# Mutations in an antibody Fv designed against HypC

The target was the bacterial (NiFe) hydrogenase maturation protein HypC.

Target sequence: MCLAIPAKVVTIDRSMAKVDMMGNERVVSIDLVPEVTIGEYVLVHAGFAIGIIDAESAKETEELLLEVAMAYEEE

Starting Fv, numbered sequentially along each chain: VH: EVKLVESGPELKKPGETVKISCKASGFTSTLYTTNWVKQAPGKGLKWMGWIITVIGEPTYADDFKGRFAFSLETSASTAYLQINNLKNEDTATYFCARLNLNQFYFEYWGQGTTLTVSS VL: DIVMTQAPATLSVTPGDRVSLSCRASQSVGRLLYWYQQKSHESPRLLLKYRTKLDSGIPSRFSGSGSGSDFTLTINSVEPEDVGMYYCQNTVGETATFGGGTKLEIK

The two are predicted to dock like this:
């Protein structure tokens, strides 16, 4: 499990958000980043959005994490 | 200027406690871990663990679960490494280093704190 | 967790030599592989990130290669100021494991 995983905010309901985390839907707390808006990217750790990051940074991080996951899998 | 400045050298006896500080300045983001790295005399770098700057959550490497504690003083932009019940094998240089949470490398390093533990 | 193995432990060279330092990970680490230099009595500094990308201000005589679990740091033409320790590191998962290091020295 990685320390922090980028995710795109899809919907917000009070203190919770549905996010697209590398192609998978997850529900995370946004208590730590209440200013976040739909369409922004966050870093997720242990079910919490811990900070807002720009889309370019999120994409780069996703690519790094996908390469580790794909390299680890045997096809 | 972005930098990490650690506290000065420590000379201690076995059984005592030490608290090493790492003050951050010039950082504009809180999306870092602060890491502690041990280097015993003549030895390599050994990662001790990290603390997530934004939430203060520590993670310890297996060899450092016990007598070691990481903490933060956010108002002073300072991280701490505390070592309880000091042993001779704790003699080492201790570095703090910051890893950016979306880049995953140690971008900034403190200058190191030398700790000598002897009877 | 991931064990990082570096070889050789010591490398004695003449200025101008082309040298290669080996790093092997016990499992694949993707691009989460980094190289650090530590000169005597100094803090480590980042040389290469993501296997091959030079950090800002690092001379172009340094280069990185490899994939999967086998990686190489190459110094195209060693200079006297390159004396020191070289460490590889991965940051896969929630750990940050270093290799044992390679000492580079001038004959």
């Amino acid at each position: 499990m990685c320390l922090a995983i980028p995710a795109k905010v899809v919907t917000i309901d009070r203190s919770m958000a549905k996010v697209d985390m590398m192609g998978n839907e997850r529900v995370v707390s946004i208590d730590l980043v209440p200013e976040v808006t739909i369409g922004e990217y966050v870093l997720v750790h242990a079910g919490f959005a811990i900070g807002i990051i720009d889309a370019e940074s999120a994409k780069e991080t996703e690519e790094l994490l996908l390469e580790v996951a794909m390299a680890y899998e045997e096809e | 200027e972005v930098k990490l400045v650690e506290s000065g050298p420590e000379l201690k006896k076995p059984g005592e406690t030490v608290k090493i500080s790492c003050k951050a300045s010039g950082f504009t983001s809180t999306l870092y871990t602060t890491n502690w790295v041990k280097q015993a005399p003549g030895k390599g770098l050994k990662w001790m663990g990290w603390i997530i700057t934004v939430i203060g959550e520590p993670t310890y490497a297996d060899d450092f679960k016990g007598r070691f504690a990481f903490s933060l003083e956010t108002s002073a932009s300072t991280a701490y490494l505390q070592i309880n019940n000091l042993k001779n094998e704790d003699t080492a240089t201790y570095f703090c280093a910051r890893l950016n949470l979306n880049q995953f490398y140690f971008e900034y390093w403190g200058q190191g704190t030398t700790l000598t533990v002897s009877s | 967790d991931i064990v990082m193995t570096q070889a050789p432990a010591t490398l004695s060279v003449t200025p101008g030599d082309r040298v290669s330092l080996s790093c092997r990970a016990s499992q694949s680490v993707g691009r989460l592989l980094y190289w650090y230099q530590q000169k005597s009595h100094e803090s480590p500094r980042l040389l290469l990130k993501y296997r091959t990308k030079l950090d800002s201000g690092i001379p172009s005589r340094f280069s990185g290669s490899g994939s999967g679990s086998d990686f190489t740091l190459t110094i195209n033409s060693v200079e006297p100021e390159d004396v020191g320790m070289y460490y590889c590191q991965n940051t896969v998962g929630e750990t940050a494991t270093f290799g044992g290091g390679t000492k580079l020295e001038i004959k």

Binding was never measured; all structures and outcomes below were computed predictions.

## Step 1: heavy Q103K

The heavy Q103K variant was predicted to be a better binder of the target than the starting design. In CDR-H3, heavy Q103 had made no stable contact, and the lysine only grazed target L64. Nearby, heavy L101 gained contact with target A4, while heavy N102 stopped packing against target L43 and T61. These shifts did not clearly explain the gain, although a positive charge may have suited the target's glutamate-rich helix. The mutation was kept.

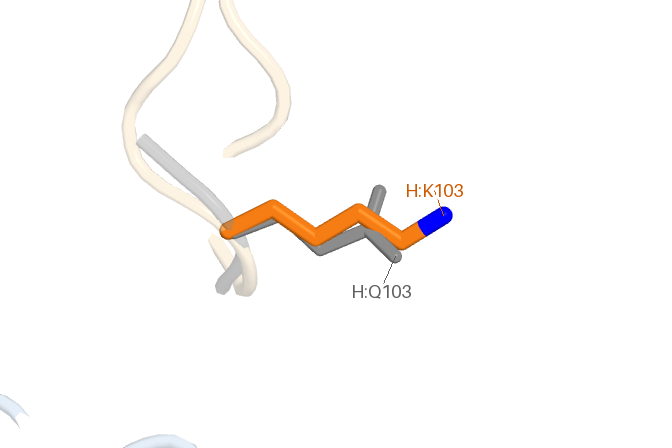
Heavy Q103K, with the old side chain in gray and the new one in orange; target residues, blue in close-ups, were too distant to be drawn. These views use one predicted model apiece and draw its polar contacts as dashes; the text counts only contacts that most of the models share.

## Step 2: heavy L31D + heavy K103E

Carrying heavy L31D + K103E, the Fv was predicted to bind far worse than the best design so far. Heavy L31 in CDR-H1 had rested against target L43, I50 and G51, whereas aspartate only skimmed the last two. Glutamate at heavy 103 lost the lysine's faint contact with target L64. Placing a carboxylate on a hydrophobic patch and reversing a charge near an acidic helix could each have been costly. Neither mutation was kept.

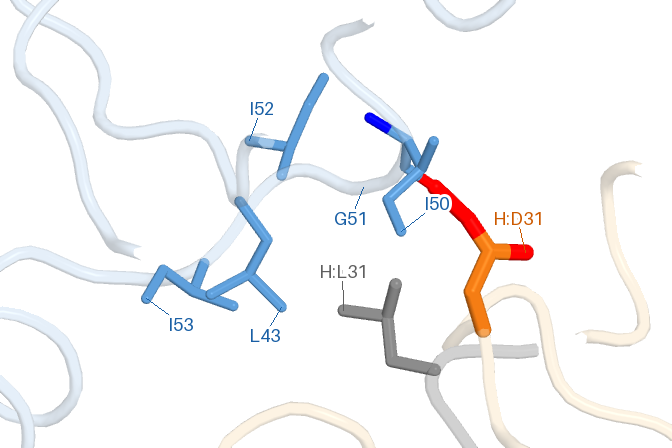
Heavy L31D beside target L43, I50, G51, I52 and I53.

## Step 3: heavy N100D + heavy F104L

In the model, heavy N100D + F104L appeared to improve binding to the target. Both lay in CDR-H3, where position 100 made no lasting contact as either residue. Heavy F104 had packed against target T61 and L65, while the smaller leucine only brushed L65. Heavy L101 gained contact with target L43, so the loop may have settled more favorably, but neither mutation could be credited alone. Both were carried forward.

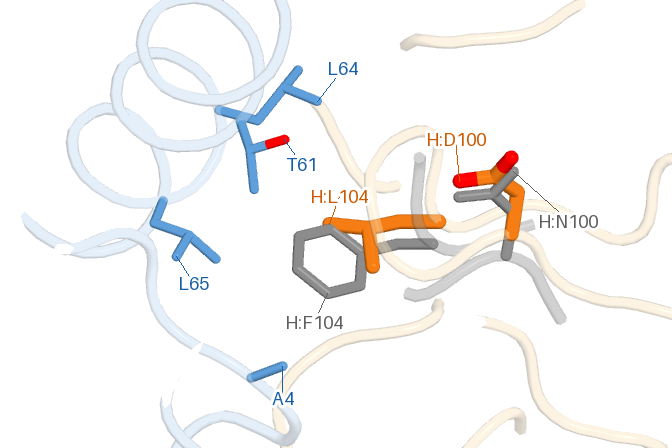
Heavy N100D + F104L with target A4, T61, L64 and L65.

## Step 4: heavy L104Y + light S28Y

Relative to the best design so far, heavy L104Y + light S28Y was expected to bind worse. Heavy Y104 lay against target T61 and L65 and hydrogen-bonded to the backbone of target A4. In CDR-L1, light Y28 kept the serine's packing on target A71, added V68, and replaced a hydrogen bond to the A71 backbone with one from its own backbone to target Y72.

Elsewhere, heavy L101 lost its packing against target L43, as did light R31 against target E67. The two large rings may have made their contacts at their neighbors' expense. The pair was dropped.

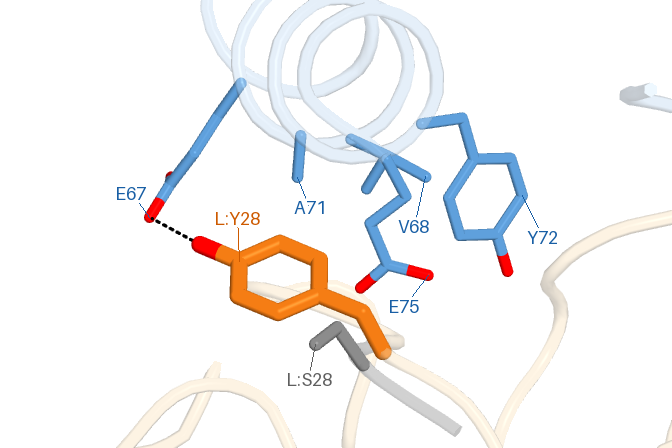
Light S28Y with target E67, V68, A71, Y72 and E75.

## Step 5: light T91N

The light T91N variant was modelled as a worse binder than the best design so far. This CDR-L3 position had no persistent target contact before or after, but heavy L101 again came away from target L43. An indirect effect on the neighboring CDR-H3 was plausible, though the contacts did not show how it would arise. Threonine was retained.

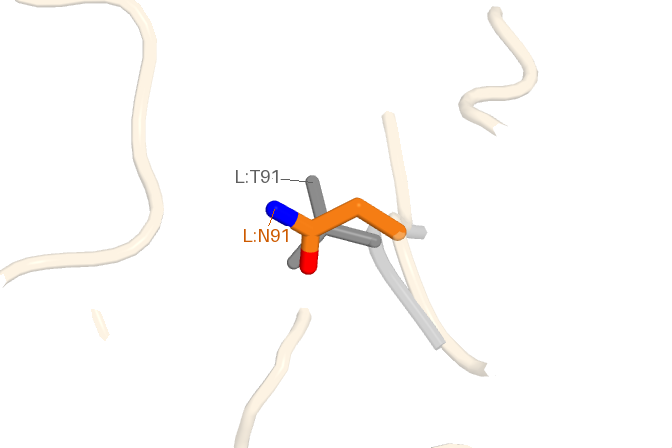
Light T91N, with no target residue near enough to be drawn.

## Step 6: heavy I52L + heavy L104F

With heavy I52L + L104F, the Fv bound worse in the prediction than the best design so far. In CDR-H2, heavy L52 kept the isoleucine's contact with target H45 but traded target L3 for I50. The restored heavy F104 leaned on target T61 and L64, and heavy N102 lost its side-chain hydrogen bond to target T61. The result fitted the idea that a ring at heavy 104 disturbed its loop, without isolating that effect. The variant was set aside.

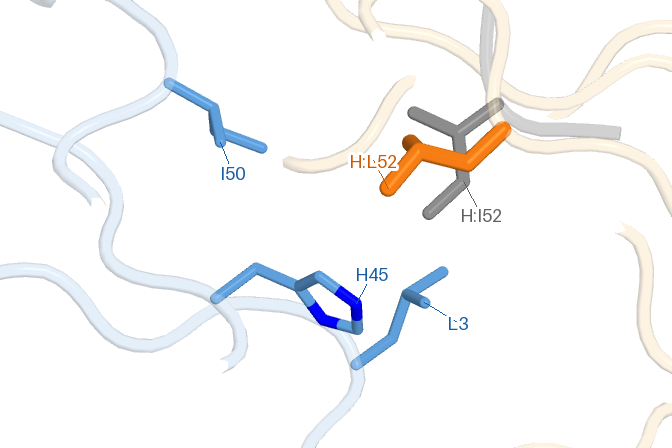
Heavy I52L with target L3, H45 and I50.

## Step 7: heavy L31H + heavy N102Y

Heavy L31H + N102Y appeared to impair predicted binding. Heavy L31 had covered target I50 and G51; histidine instead met target L43 and G51 and hydrogen-bonded to the backbone of target I52. Heavy Y102 reached target I53 and S57 and kept its backbone hydrogen bond to target T61, but lost the asparagine's side-chain bond. A polar ring on the hydrophobic strand, or too much bulk in CDR-H3, may have outweighed the new contacts. Both mutations were discarded.

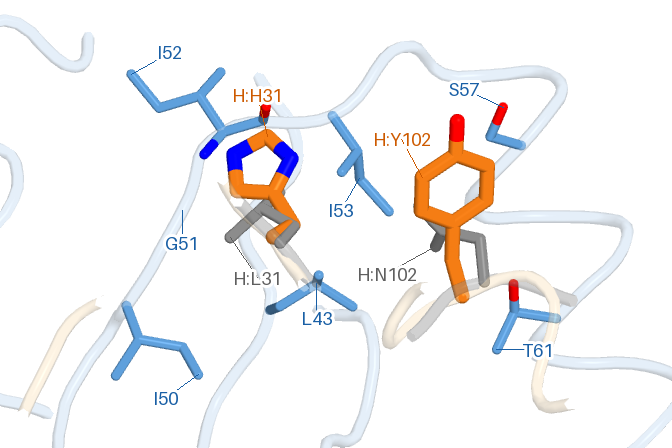
Heavy L31H + N102Y with target L43, I50, G51, I52, I53, S57 and T61.

## Step 8: light L32Y + light Y50M

Compared with the best design so far, light L32Y + Y50M was computed to bind far worse. Light 32 in CDR-L1 still contacted target L64 and V68, and light 50 in CDR-L2 still contacted target L64. However, light V92 lost target V68 and heavy L101 lost target L43. The new side chains may have fitted the helix's hydrophobic face differently and displaced other loops, though the contacts hardly accounted for so large a drop. Neither was kept.

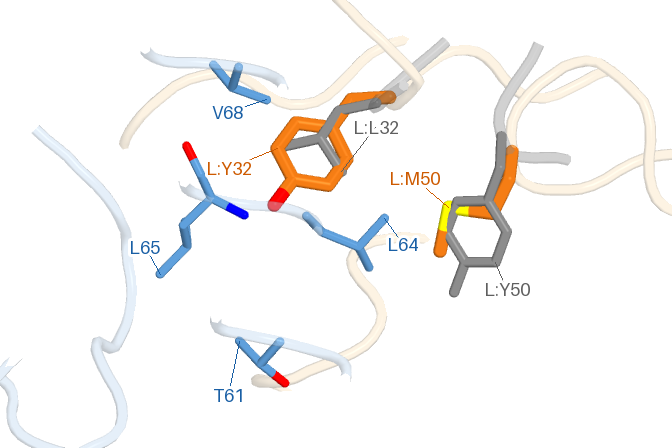
Light L32Y + Y50M with target T61, L64, L65 and V68.

## Step 9: heavy I55Y + light G93S

The heavy I55Y + light G93S variant was predicted to be a far worse binder than the best design so far. Heavy I55 in CDR-H2 had loosely touched target L32, H45 and I50, while tyrosine packed against target L32 alone. Light G93 in CDR-L3 had grazed target M1, C2 and L3, and serine grazed only M1 and L3.

Heavy E57 lost its hydrogen bond to target H45, heavy I52 lost target L3, and heavy L101 lost target L43. Added bulk at either mutated site may have pushed these partners apart. The pair was rejected.

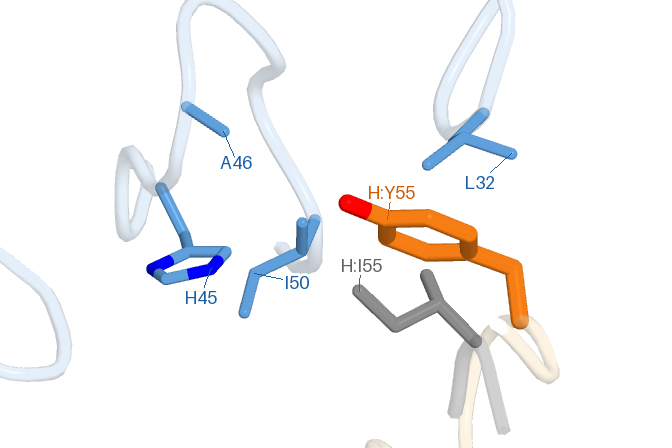
Heavy I55Y with target L32, H45, A46 and I50.

## Step 10: heavy I52V + heavy V54L

Heavy I52V + V54L appeared to impair modelled binding severely. Shortening heavy I52 to valine reduced its packing against target L3 and H45 to a slight touch. Heavy L54 kept the valine's contact with target I50 and added target L32, while heavy L101 lost target L43. Although both CDR-H2 mutations were conservative, extra reach at one position seemingly could not replace close packing at the other. Neither went forward.

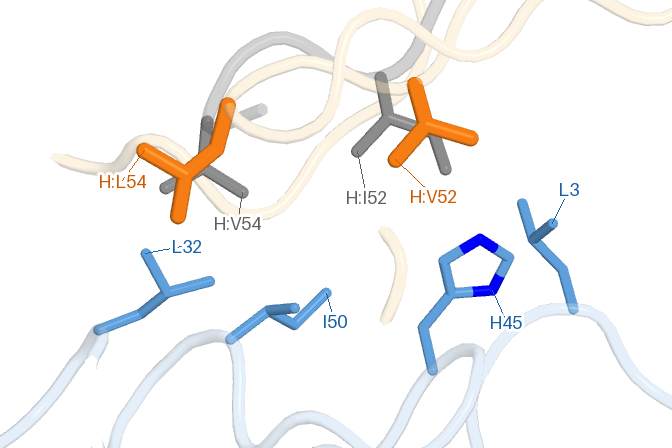
Heavy I52V + V54L with target L3, L32, H45 and I50.

## Step 11: heavy I52L + heavy N102V

Relative to the best design so far, heavy I52L + N102V was expected to bind better. Heavy L52 stayed against target H45 but gave up target L3. Heavy V102 lost the side-chain hydrogen bond to target T61, kept the backbone one and gained packing against target S57.

The asparagine's side-chain bond therefore seemed dispensable, and a compact valine may have fitted well there. Heavy I52L had also been part of the unfavorable pair in step 6, so its own contribution remained unclear. Both mutations were carried forward.

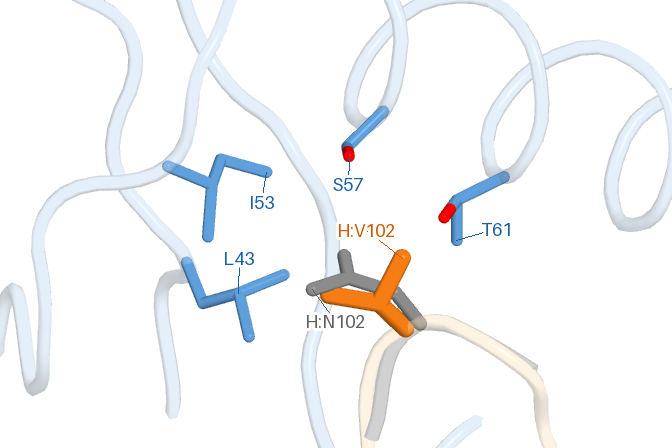
Heavy N102V with target L43, I53, S57 and T61.

## Step 12: heavy T34I + light R51G

Carrying heavy T34I + light R51G, the Fv was predicted to bind much like the best design so far. Neither position, in CDR-H1 and CDR-L2 respectively, held a target contact before or after. Light S28 lost a hydrogen bond to target E75 and light E94 lost its packing on target L3, with little apparent net cost. The mutations were not adopted.

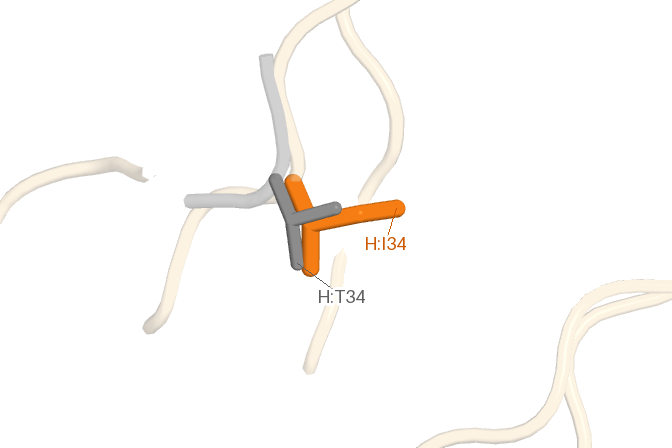
Heavy T34I, with no target residue close enough to be shown.

## Step 13: light L33F

Light L33F appeared to have essentially no effect on computed binding. Unlike its CDR-L1 neighbor, light L32, this residue did not engage the target as either leucine or phenylalanine, and no other contacts changed. Leucine stayed.

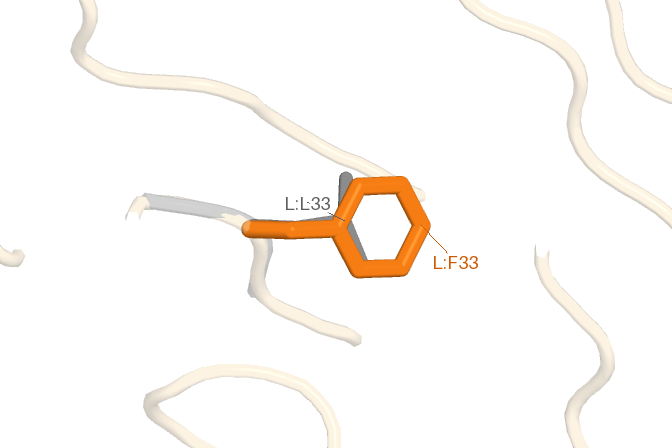
Light L33F, with no target residue within drawing range.

## Step 14: heavy T53I + light R51G

Against the best design so far, heavy T53I + light R51G was expected to bind about the same. Neither heavy 53 in CDR-H2 nor light 51 made a stable target contact in either form. Light S28 lost its packing on target A71 and its hydrogen bonds to target E75, suggesting that this edge of the interface contributed little. The pair was not kept.

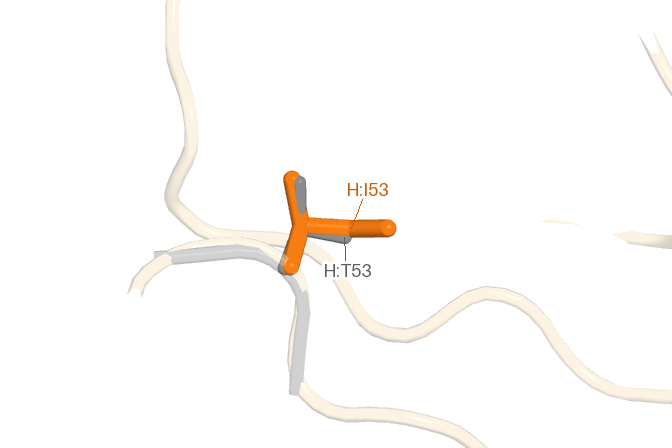
Heavy T53I, with no target residue near enough to appear.

## Step 15: heavy F106M + light T91N

The heavy F106M + light T91N variant was predicted to be about as good a binder as the best design so far. Heavy 106 in CDR-H3 had no lasting target contact either way, and light N91 gained only a faint touch on target C2. Light T91N alone had been unfavorable in step 5. Heavy F106M or the mutations adopted since may have offset it, but the contacts did not distinguish these possibilities. Neither mutation was adopted.

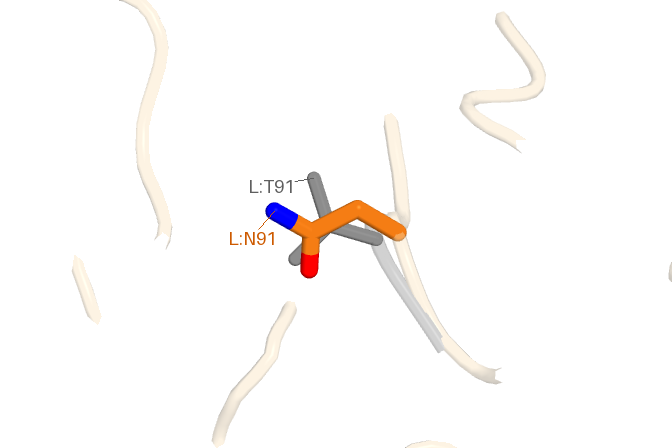
Light T91N, with no target residue close enough to be drawn.

## The resulting design

The best design overall came from step 11 and was predicted to bind far better than the starting Fv, with a confidently modelled interface. It carried heavy I52L + N100D + N102V + Q103K + F104L and an unchanged light chain.

Final sequence: VH: EVKLVESGPELKKPGETVKISCKASGFTSTLYTTNWVKQAPGKGLKWMGWILTVIGEPTYADDFKGRFAFSLETSASTAYLQINNLKNEDTATYFCARLDLVKLYFEYWGQGTTLTVSS VL: DIVMTQAPATLSVTPGDRVSLSCRASQSVGRLLYWYQQKSHESPRLLLKYRTKLDSGIPSRFSGSGSGSDFTLTINSVEPEDVGMYYCQNTVGETATFGGGTKLEIK

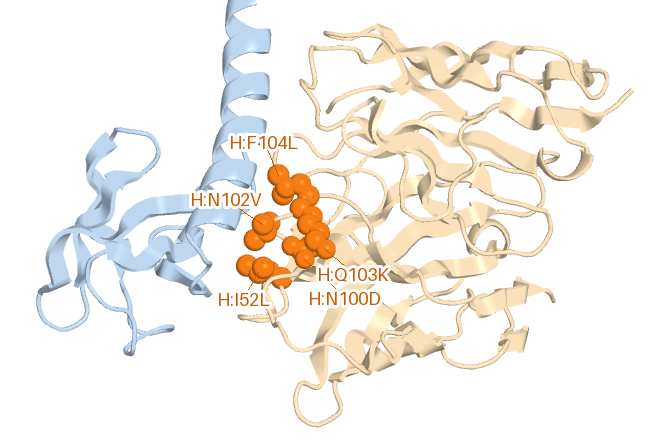
The final complex, with the target in pale blue, the Fv in pale orange and side chains that differ from the start as orange spheres.

## What the predictions favored against HypC

The predictions favored mostly aliphatic side chains against the target's strands and N-terminus. Heavy L31 covered target L43, I50 and G51, heavy V54 met target I50, and heavy L101 bridged target L3 and L43, the latter contact disappearing in many unfavorable variants. Heavy W50 also lay against target L3. Target H45 was held by a hydrogen bond from heavy E57 and by leucine or isoleucine at heavy 52.

Along the target helix, the preferred CDR-H3 combined a compact valine at heavy 102, its backbone bonded to target T61, with aspartate at 100, lysine at 103 and leucine at 104. Only the lysine's benefit was isolated. Light L32, Y50 and V92 supplied hydrophobic cover for target L64 and V68, light R31 formed a salt bridge with target E67, and light Q27 hydrogen-bonded to target Y72.

The predictions disfavored variants with charged or polar residues at heavy 31, a shorter side chain at heavy 52, glutamate at heavy 103, or aromatic rings at heavy 55, 102 and 104 or light 28 and 32, although all of this evidence came from paired mutations. Changes outside the contact surface were often neutral, and larger side chains that added contacts tended to fare poorly when existing packing was lost around them.